The target is a glyoxalase family protein from Staphylococcus.

Target sequence: MELKHLNMVVRDVQKAKTFFEKYFDMTCFVNAGKQFVAMHDENHFVFNLIYGDDFKYPKELHIGFPQKSIEDVDAMYERLTKDGYASEEPTYTHNAYTFYFMSPAEFTIEIYHDVNQETKLKMPDYFKE

Starting minibinder sequence: MSEMQRRFRALLLELKERAKAVGGNVEEMIEAIIEQLDNGVEFSPPEQVEALVPVLFEVRKSGSDAANEELADILFKIIEQMVLNIMASRQ

In silico complex, binder last:
Amino acid sequence: MELKHLNMVVRDVQKAKTFFEKYFDMTCFVNAGKQFVAMHDENHFVFNLIYGDDFKYPKELHIGFPQKSIEDVDAMYERLTKDGYASEEPTYTHNAYTFYFMSPAEFTIEIYHDVNQETKLKMPDYFKE
Amino acid sequence: MSEMQRRFRALLLELKERAKAVGGNVEEMIEAIIEQLDNGVEFSPPEQVEALVPVLFEVRKSGSDAANEELADILFKIIEQMVLNIMASRQ
């Protein structure tokens, strides 16, 4: 069993569509203008955006996009910072090199790389277990 | 009319009957789509979704009664299933 689709409410459907296409290589396959789009990623995960204006996502809500290396996390950070989305630098967490930012869809996105054992040895002793 | 278009037309007839319980332009919007089908316009599966989405939003705009909420829920579930079926057919 896998998670294969997500439907999110957004205030600006076309802006969010453009954002996910640009930074996450999503492909739109249904486009109902300001009201609804359906997109998929390279693995056929379905990501839908539907218009709404009576919502607020809690700050703890986020979706994550894993990267293949710490260098790819840094590259994504630089790209998103240049375009005005990211500002907090990536940091090492329990088992990942990670940063978060607020997307134009008004929920948080996490960009991360699950780190290997050698990288863990450089972390504070609490996180090495 | 192809089998796909006949199925879409049958769905629209069911939705049109339910639309009688809600206000606004919902029934008229559905009838306009049926008329296009009867005049030989074909709707691909993505175009079927694109045609139904404005109907969902008109239902929501027309009121917040139990009938409106029920029809909006039905339409959203149909739209979502149609989207998933499109994706499944491309794998």
């Amino acid at each position: 069993m896998e998670l294969k689709h997500l439907n999110m409410v957004v205030r600006d459907v076309q802006k969010a569509k453009t954002f996910f296409e640009k930074y996450f290589d999503m492909t739109c396959f249904v486009n109902a203008g300001k009201q609804f789009v359906a997109m998929h990623d390279e693995n056929h995960f379905v990501f839908n955006l539907i218009y709404g204006d009576d919502f607020k996502y809690p700050k703890e809500l986020h979706i994550g996009f894993p990267q293949k290396s710490i260098e790819d996390v840094d590259a994504m950070y630089e790209r998103l910072t240049k375009d005005g989305y990211a500002s907090e630098e990536p940091t090492y967490t329990h088992n990942a090199y990670t940063f978060y930012f607020m997307s134009p869809a008004e929920f948080t996105i996490e960009i991360y790389h699950d780190v290997n054992q050698e990288t863990k040895l450089k972390m504070p002793d609490y996180f090495k277990e | 009319m192809s089998e796909m278009q006949r199925r879409f037309r049958a769905l629209l007839l069911e939705l049109k009957e339910r639309a009688k319980a809600v206000g606004g332009n919902v029934e008229e919007m559905i009838e306009a789509i049926i008329e296009q089908l009867d005049n030989g316009v074909e709707f691909s599966p993505p175009e079927q979704v694109e045609a139904l989405v404005p109907v969902l939003f008109e239902v929501r705009k027309s009121g917040s009664d139990a009938a409106n909420e029920e029809l909006a829920d039905i339409l959203f579930k149909i739209i979502e299933q149609m989207v998933l079926n499109i994706m499944a057919s491309r794998q």

All structures and binding effects described here are computed predictions, not laboratory measurements.

Problem: The first round edits the binder with Glu50Leu/Val83Tyr, in helices 3 and 4. How does it compare with the start?

Solution: Predicted affinity falls sharply. Binder Glu50 originally hydrogen-bonds to the backbone of target Asn31, while binder Val83 nestles against target Phe29, Phe36 and Ala38. Leucine cannot make that bond and tyrosine may be too bulky, but the variant cannot be placed reliably enough to check. The start remains the current lead.

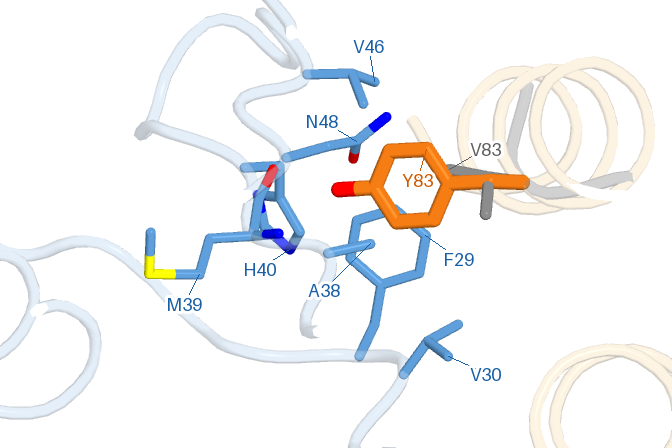
Val83Tyr is overlaid on the earlier pose, with the old side chain gray, the new one orange and target residues, including Phe29, Ala38 and Val46, blue. In every panel, a dashed line is a polar contact in that particular model; only those that persist from model to model count as bonds in the text.

Problem: What follows from Phe43Leu/Arg90Leu, in a binder loop and helix 4?

Solution: Predicted affinity is essentially unchanged, and neither edit is kept. Binder position 43 makes no lasting contact either way. Binder Leu90 rests on target Phe29, which arginine only grazes, but the pair brings no net benefit.

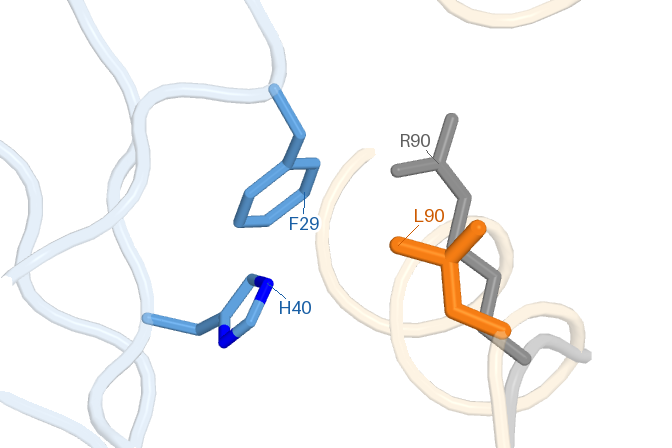
Arg90Leu is shown with target Phe29 and His40.

Problem: Val83Ser/Met87Phe changes neighbouring turns of binder helix 4. What is the effect?

Solution: There is a large decrease in predicted affinity, and the current lead stands. Its Val83 and Met87 share target Phe29, and the methionine also reaches target His40, His44 and Val46. Serine gives up nonpolar surface, and a rigid ring may fit less easily than flexible methionine, though no dependable structure emerges to show this.

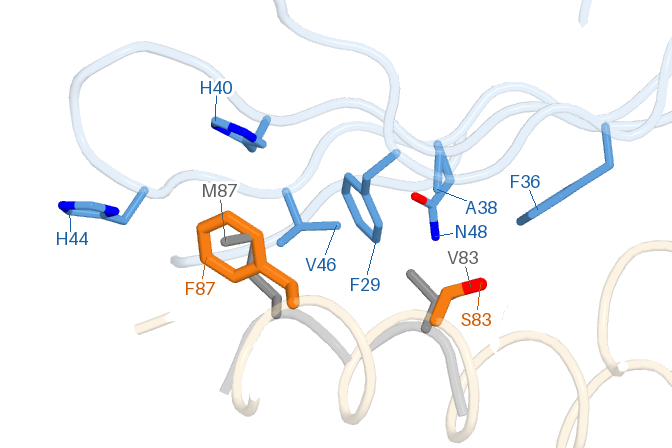
Val83Ser/Met87Phe appears among target residues including Phe29, Phe36, His40 and Val46.

Problem: How does the binder respond to Phe57Tyr/Arg90Gln, in helices 3 and 4?

Solution: Its predicted affinity falls steeply, so both edits are dropped. In the current lead, Phe57 lies against target Gln35, Ile50 and Tyr51, whereas binder Arg90 hardly meets the target. Burying an added hydroxyl could be costly, but the variant's placement is uncertain.

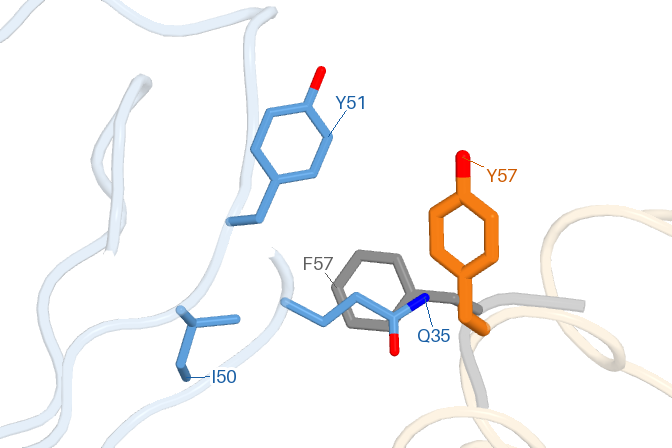
Phe57Tyr is drawn beside target Gln35, Ile50 and Tyr51.

Problem: Ile30Val/Glu69Arg trims a side chain in binder helix 2 and reverses a charge in helix 4. What happens?

Solution: Predicted affinity rises, and this becomes the current lead. Neither position touches the target consistently, before or after, and binder Ile79 even loses its packing against target Phe36. The contacts do not explain the gain.

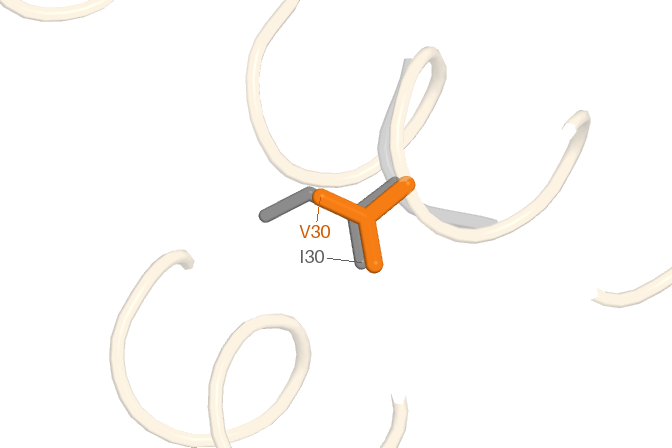
Ile30Val is shown with no target residue near enough to draw.

Problem: What does Glu50Met/Val53Ile, both in binder helix 3, do to this design?

Solution: Predicted affinity decreases, and the pair is set aside. Binder Ile53 meets target Ala32, Gln35 and Phe36 just as valine does. Binder Met50 still touches target Ala32 but loses the hydrogen bond and packing with target Asn31, a plausible cost of removing the polar tip.

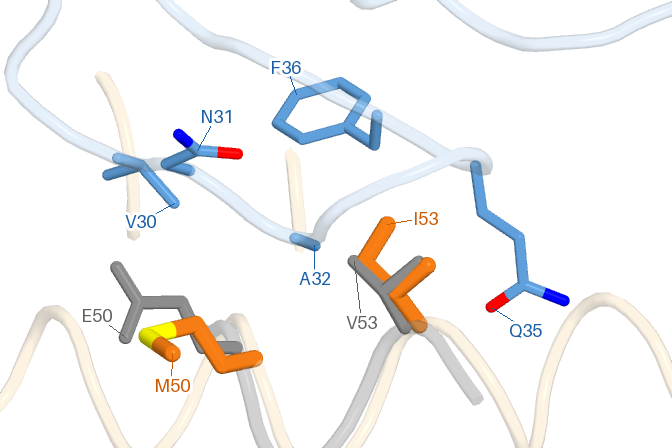
Glu50Met/Val53Ile is pictured with target Asn31, Ala32, Gln35 and Phe36.

Problem: This round brings Pro46Ile/Glu80Lys to binder helices 3 and 4. How does it fare?

Solution: Predicted affinity falls a long way, leaving the current lead in place. Binder Ile46 packs against target Val30, which proline only brushes, and binder Ile79 regains target Phe36. However, binder Glu80's hydrogen bond to target His5 disappears, with lysine scarcely reaching target Asn7. Binder Glu50 also loses its bond to target Asn31 and its contact with target Ala32. These losses may outweigh the added packing.

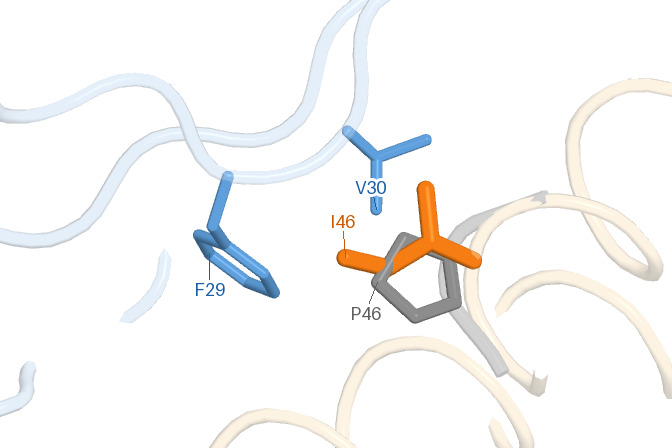
Pro46Ile appears next to target Phe29 and Val30.

Problem: What comes of Arg60Lys/Phe76Tyr, in binder helices 3 and 4?

Solution: The result is a decrease in predicted affinity, so neither edit stays. Binder Lys60 loses arginine's faint contact with target Ile50 and Tyr51. Binder Tyr76 keeps target Ile50 and exchanges packing against target Asn7 for a hydrogen bond. That bond may not repay the cost of taking a hydroxyl out of water, though either edit could be responsible.

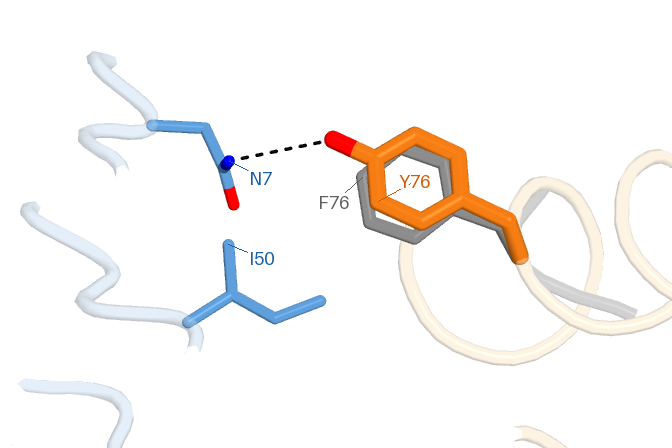
Phe76Tyr is shown with target Asn7 and Ile50.

Problem: Glu50Gln/Ile79Phe removes a charge from binder helix 3 and adds a ring to helix 4. What is the outcome?

Solution: Predicted affinity decreases greatly, and the current lead holds. Binder Phe79 leans on target Phe36, which isoleucine only skims. Binder Gln50 preserves the backbone hydrogen bond to target Asn31 but stops packing against target Asn31 and Ala32. Keeping that bond is apparently not enough.

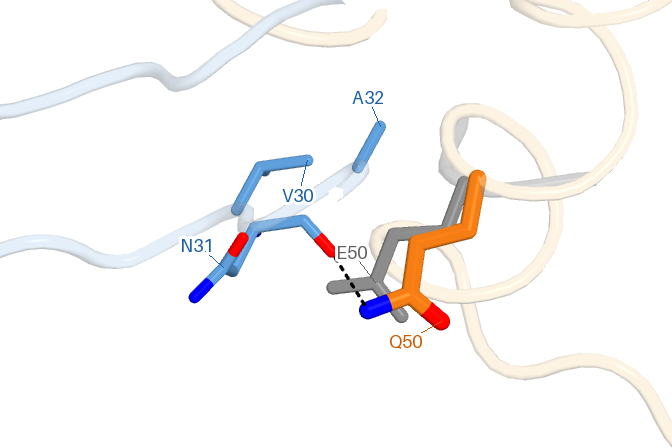
Glu50Gln is drawn with target Val30, Asn31 and Ala32.

Problem: How does Phe57Tyr/Ile86Leu, in binder helices 3 and 4, compare?

Solution: Predicted affinity falls heavily, and the variant, which has no clear binding position, is discarded. In the current lead, Ile86 touches target Phe29 and binder Phe57 covers target Gln35, Ile50 and Tyr51. A second large loss involving Phe57Tyr casts suspicion on the hydroxyl without isolating it.

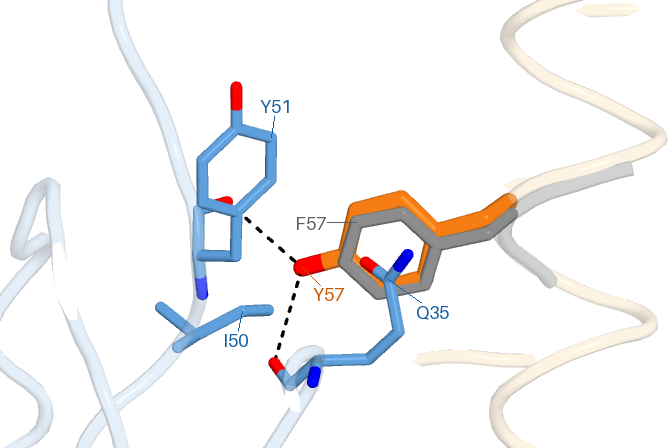
Target Gln35, Ile50 and Tyr51 accompany the binder edit Phe57Tyr.

Problem: Glu80Met/Arg90Leu replaces two charged residues in binder helix 4. What results?

Solution: Predicted affinity increases, and both edits join the current lead. Binder Met80 trades glutamate's hydrogen bond to target His5 for packing against target Phe36. Binder Leu90 settles on target Phe29, where arginine makes only glancing contact. Nonpolar chains plausibly suit these aromatic rings. Arg90Leu brings no gain when paired with Phe43Leu, which hints at a role for methionine or for the combination.

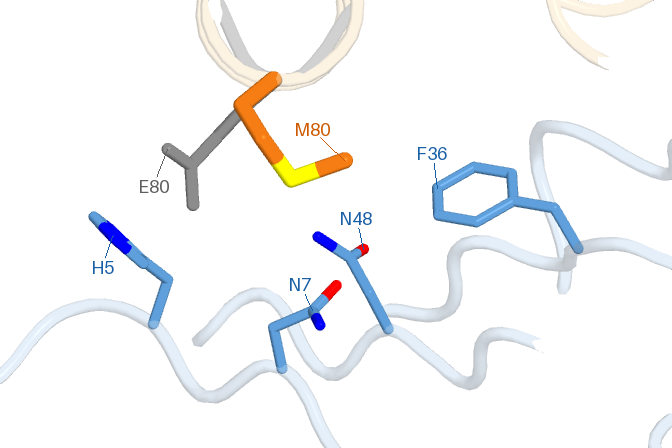
Glu80Met is pictured among target His5, Asn7, Phe36 and Asn48.

Problem: What happens with Pro46Tyr/Phe57Val, both in binder helix 3?

Solution: A steep fall in predicted affinity rules out the pair. Beforehand, binder Pro46 just brushes target Phe29 and Val30, while binder Phe57 spans target Gln35, Ile50 and Tyr51. Valine may be too short for that span, or tyrosine may crowd its neighbours; the modelled complex is too uncertain to say.

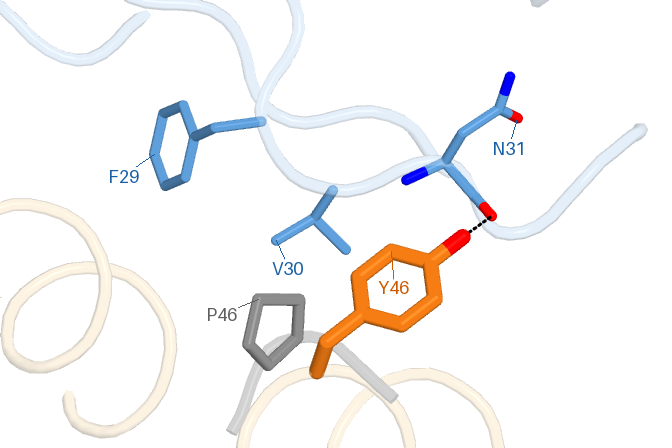
Pro46Tyr is shown near target Phe29, Val30 and Asn31.

Problem: Ile86Val/Gln91Asn shortens side chains in helix 4 and at the binder's tail. What is the effect?

Solution: Predicted affinity decreases sharply, and the edits are dropped. Binder Val86 retains isoleucine's contact with target Phe29, but binder Asn91 loses glutamine's contact with target His44 and only grazes target Lys4. The binder as a whole sits differently, so the loss is hard to assign.

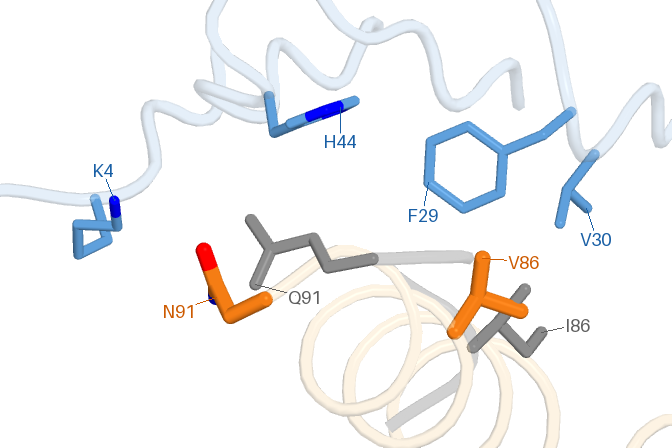
Ile86Val/Gln91Asn appears with target Lys4, Phe29, Val30 and His44.

Problem: How does Met80Lys/Ile86Phe, in binder helix 4, turn out?

Solution: Predicted affinity falls, so the current lead stays. Binder Lys80 gives up methionine's packing against target Phe36 and hardly reaches target Asn7. Binder Phe86 still meets target Phe29, but binder Leu90 loses that ring, perhaps through crowding, and binder Glu50 loses target Ala32. Lysine again seems a poor match for this site.

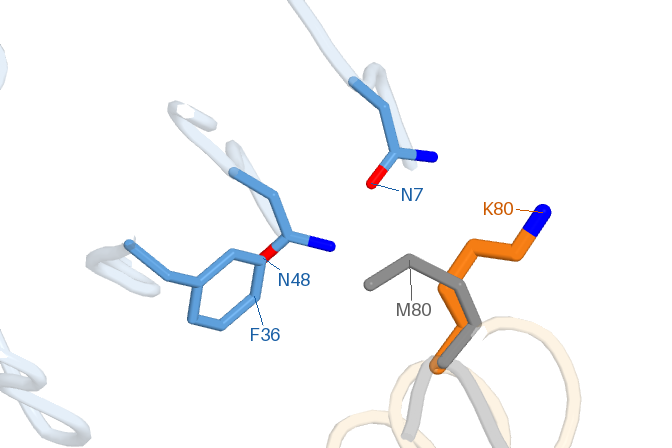
Met80Lys is drawn beside target Asn7, Phe36 and Asn48.

Problem: What does Arg60Ala/Leu84Asn, in binder helices 3 and 4, bring?

Solution: It brings a large decrease in predicted affinity and is not kept. In the current lead, Arg60 merely skims target Ile50, while binder Leu84 presses against target His5 and Val46. Making that leucine polar is the likelier cause, although the new contacts cannot be modelled with confidence.

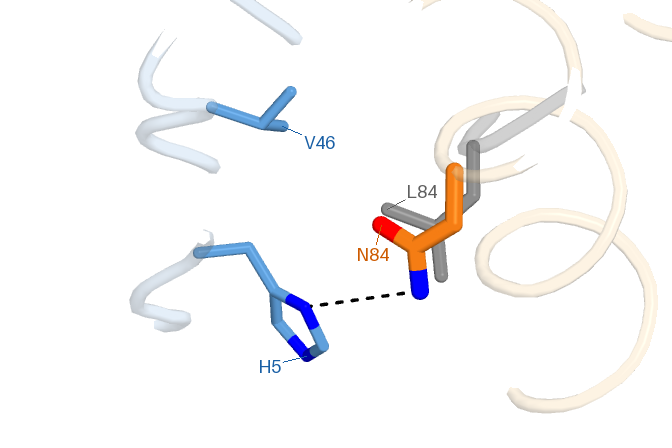
Leu84Asn is shown with target His5 and Val46.

Problem: This round tests Glu50Phe/Ile86Met in binder helices 3 and 4. What follows?

Solution: Predicted affinity falls far below that of the current lead, which is retained. Phenylalanine cannot reproduce binder Glu50's hydrogen bond to target Asn31, and methionine may sit differently from isoleucine on target Phe29. Without a trustworthy placement, both explanations are tentative.

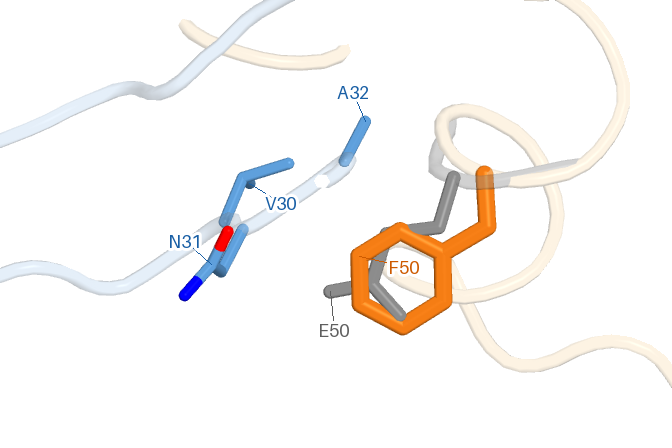
Glu50Phe appears alongside target Val30, Asn31 and Ala32.

Problem: What is the result of Glu50His/Gln91Asn, in helix 3 and the binder's tail?

Solution: Predicted affinity decreases steeply, and neither edit is adopted. Binder His50 keeps target Ala32 but loses both bond and packing with target Asn31. Binder Asn91 stays against target His44 and adds a hydrogen bond to it, which makes the histidine edit the more likely source of the loss.

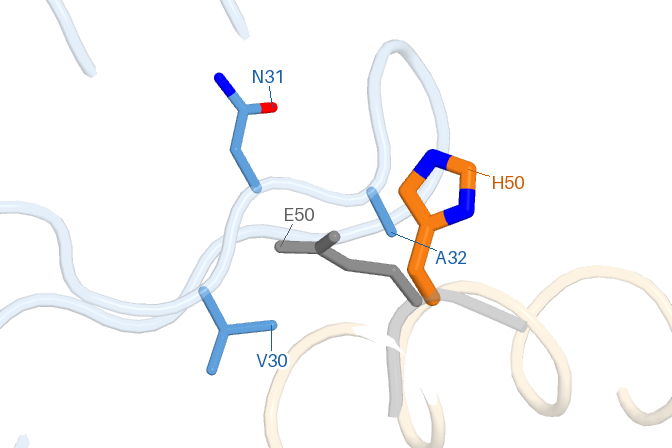
Glu50His is pictured with target Val30, Asn31 and Ala32.

Problem: How does the binder fare with Val53Ser/Leu84Glu, in helices 3 and 4?

Solution: Predicted affinity falls greatly, and the current lead is unchanged. Binder position 53 lets go of target Ala32, Gln35 and Phe36, and position 84 of target His5 and Val46. The binder shifts: its Glu28 now meets target Gly33 and the Lys34 backbone, while its Val49 loses packing and its Glu50 loses the hydrogen bond. The two nonpolar side chains probably help hold the helices in place.

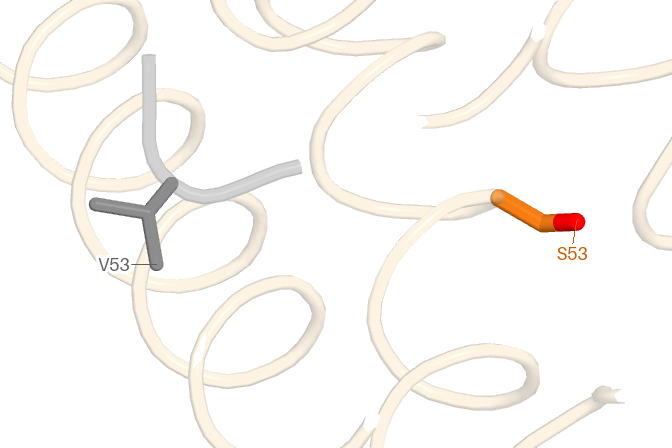
Val53Ser is shown with the old binder overlaid on the new pose and no target residue close enough to draw.

The best design by predicted affinity carries Ile30Val/Glu69Arg/Glu80Met/Arg90Leu.

Final sequence: MSEMQRRFRALLLELKERAKAVGGNVEEMVEAIIEQLDNGVEFSPPEQVEALVPVLFEVRKSGSDAANRELADILFKIIMQMVLNIMASLQ

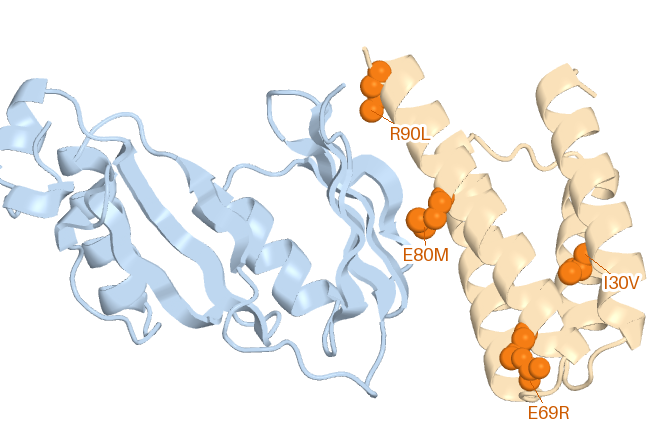
The final complex has the target pale blue, the binder pale orange and side chains that differ from the start as orange spheres.

The predictions favor a largely nonpolar face on binder helices 3 and 4, laid across the target's strands. On helix 3, that means compact Val49 and Val53 around target Phe36, and an unsubstituted ring, binder Phe57, against target Ile50 and Tyr51. Binder Glu50 supplies a polar anchor, both bonding to and packing against target Asn31; every variant replacing it loses predicted affinity.

On helix 4, they favor binder Phe76 against target Ile50, flexible Met80 against target Phe36, small Val83 between target Phe29 and Phe36, and binder Leu84 against target His5 and Val46. Binder Ile86, Met87 and Leu90 gather around target Phe29, and binder Gln91 reaches target His44.

Because the edits come in pairs, preferences at single positions remain inferences. With that caution, the predictions argue against polar replacements at binder positions 53, 83 and 84, bulky rings at 83 and 87, tyrosine or valine at 57, and lysine at 80. They favor extending the nonpolar face while keeping its core packing and the backbone hydrogen bond intact.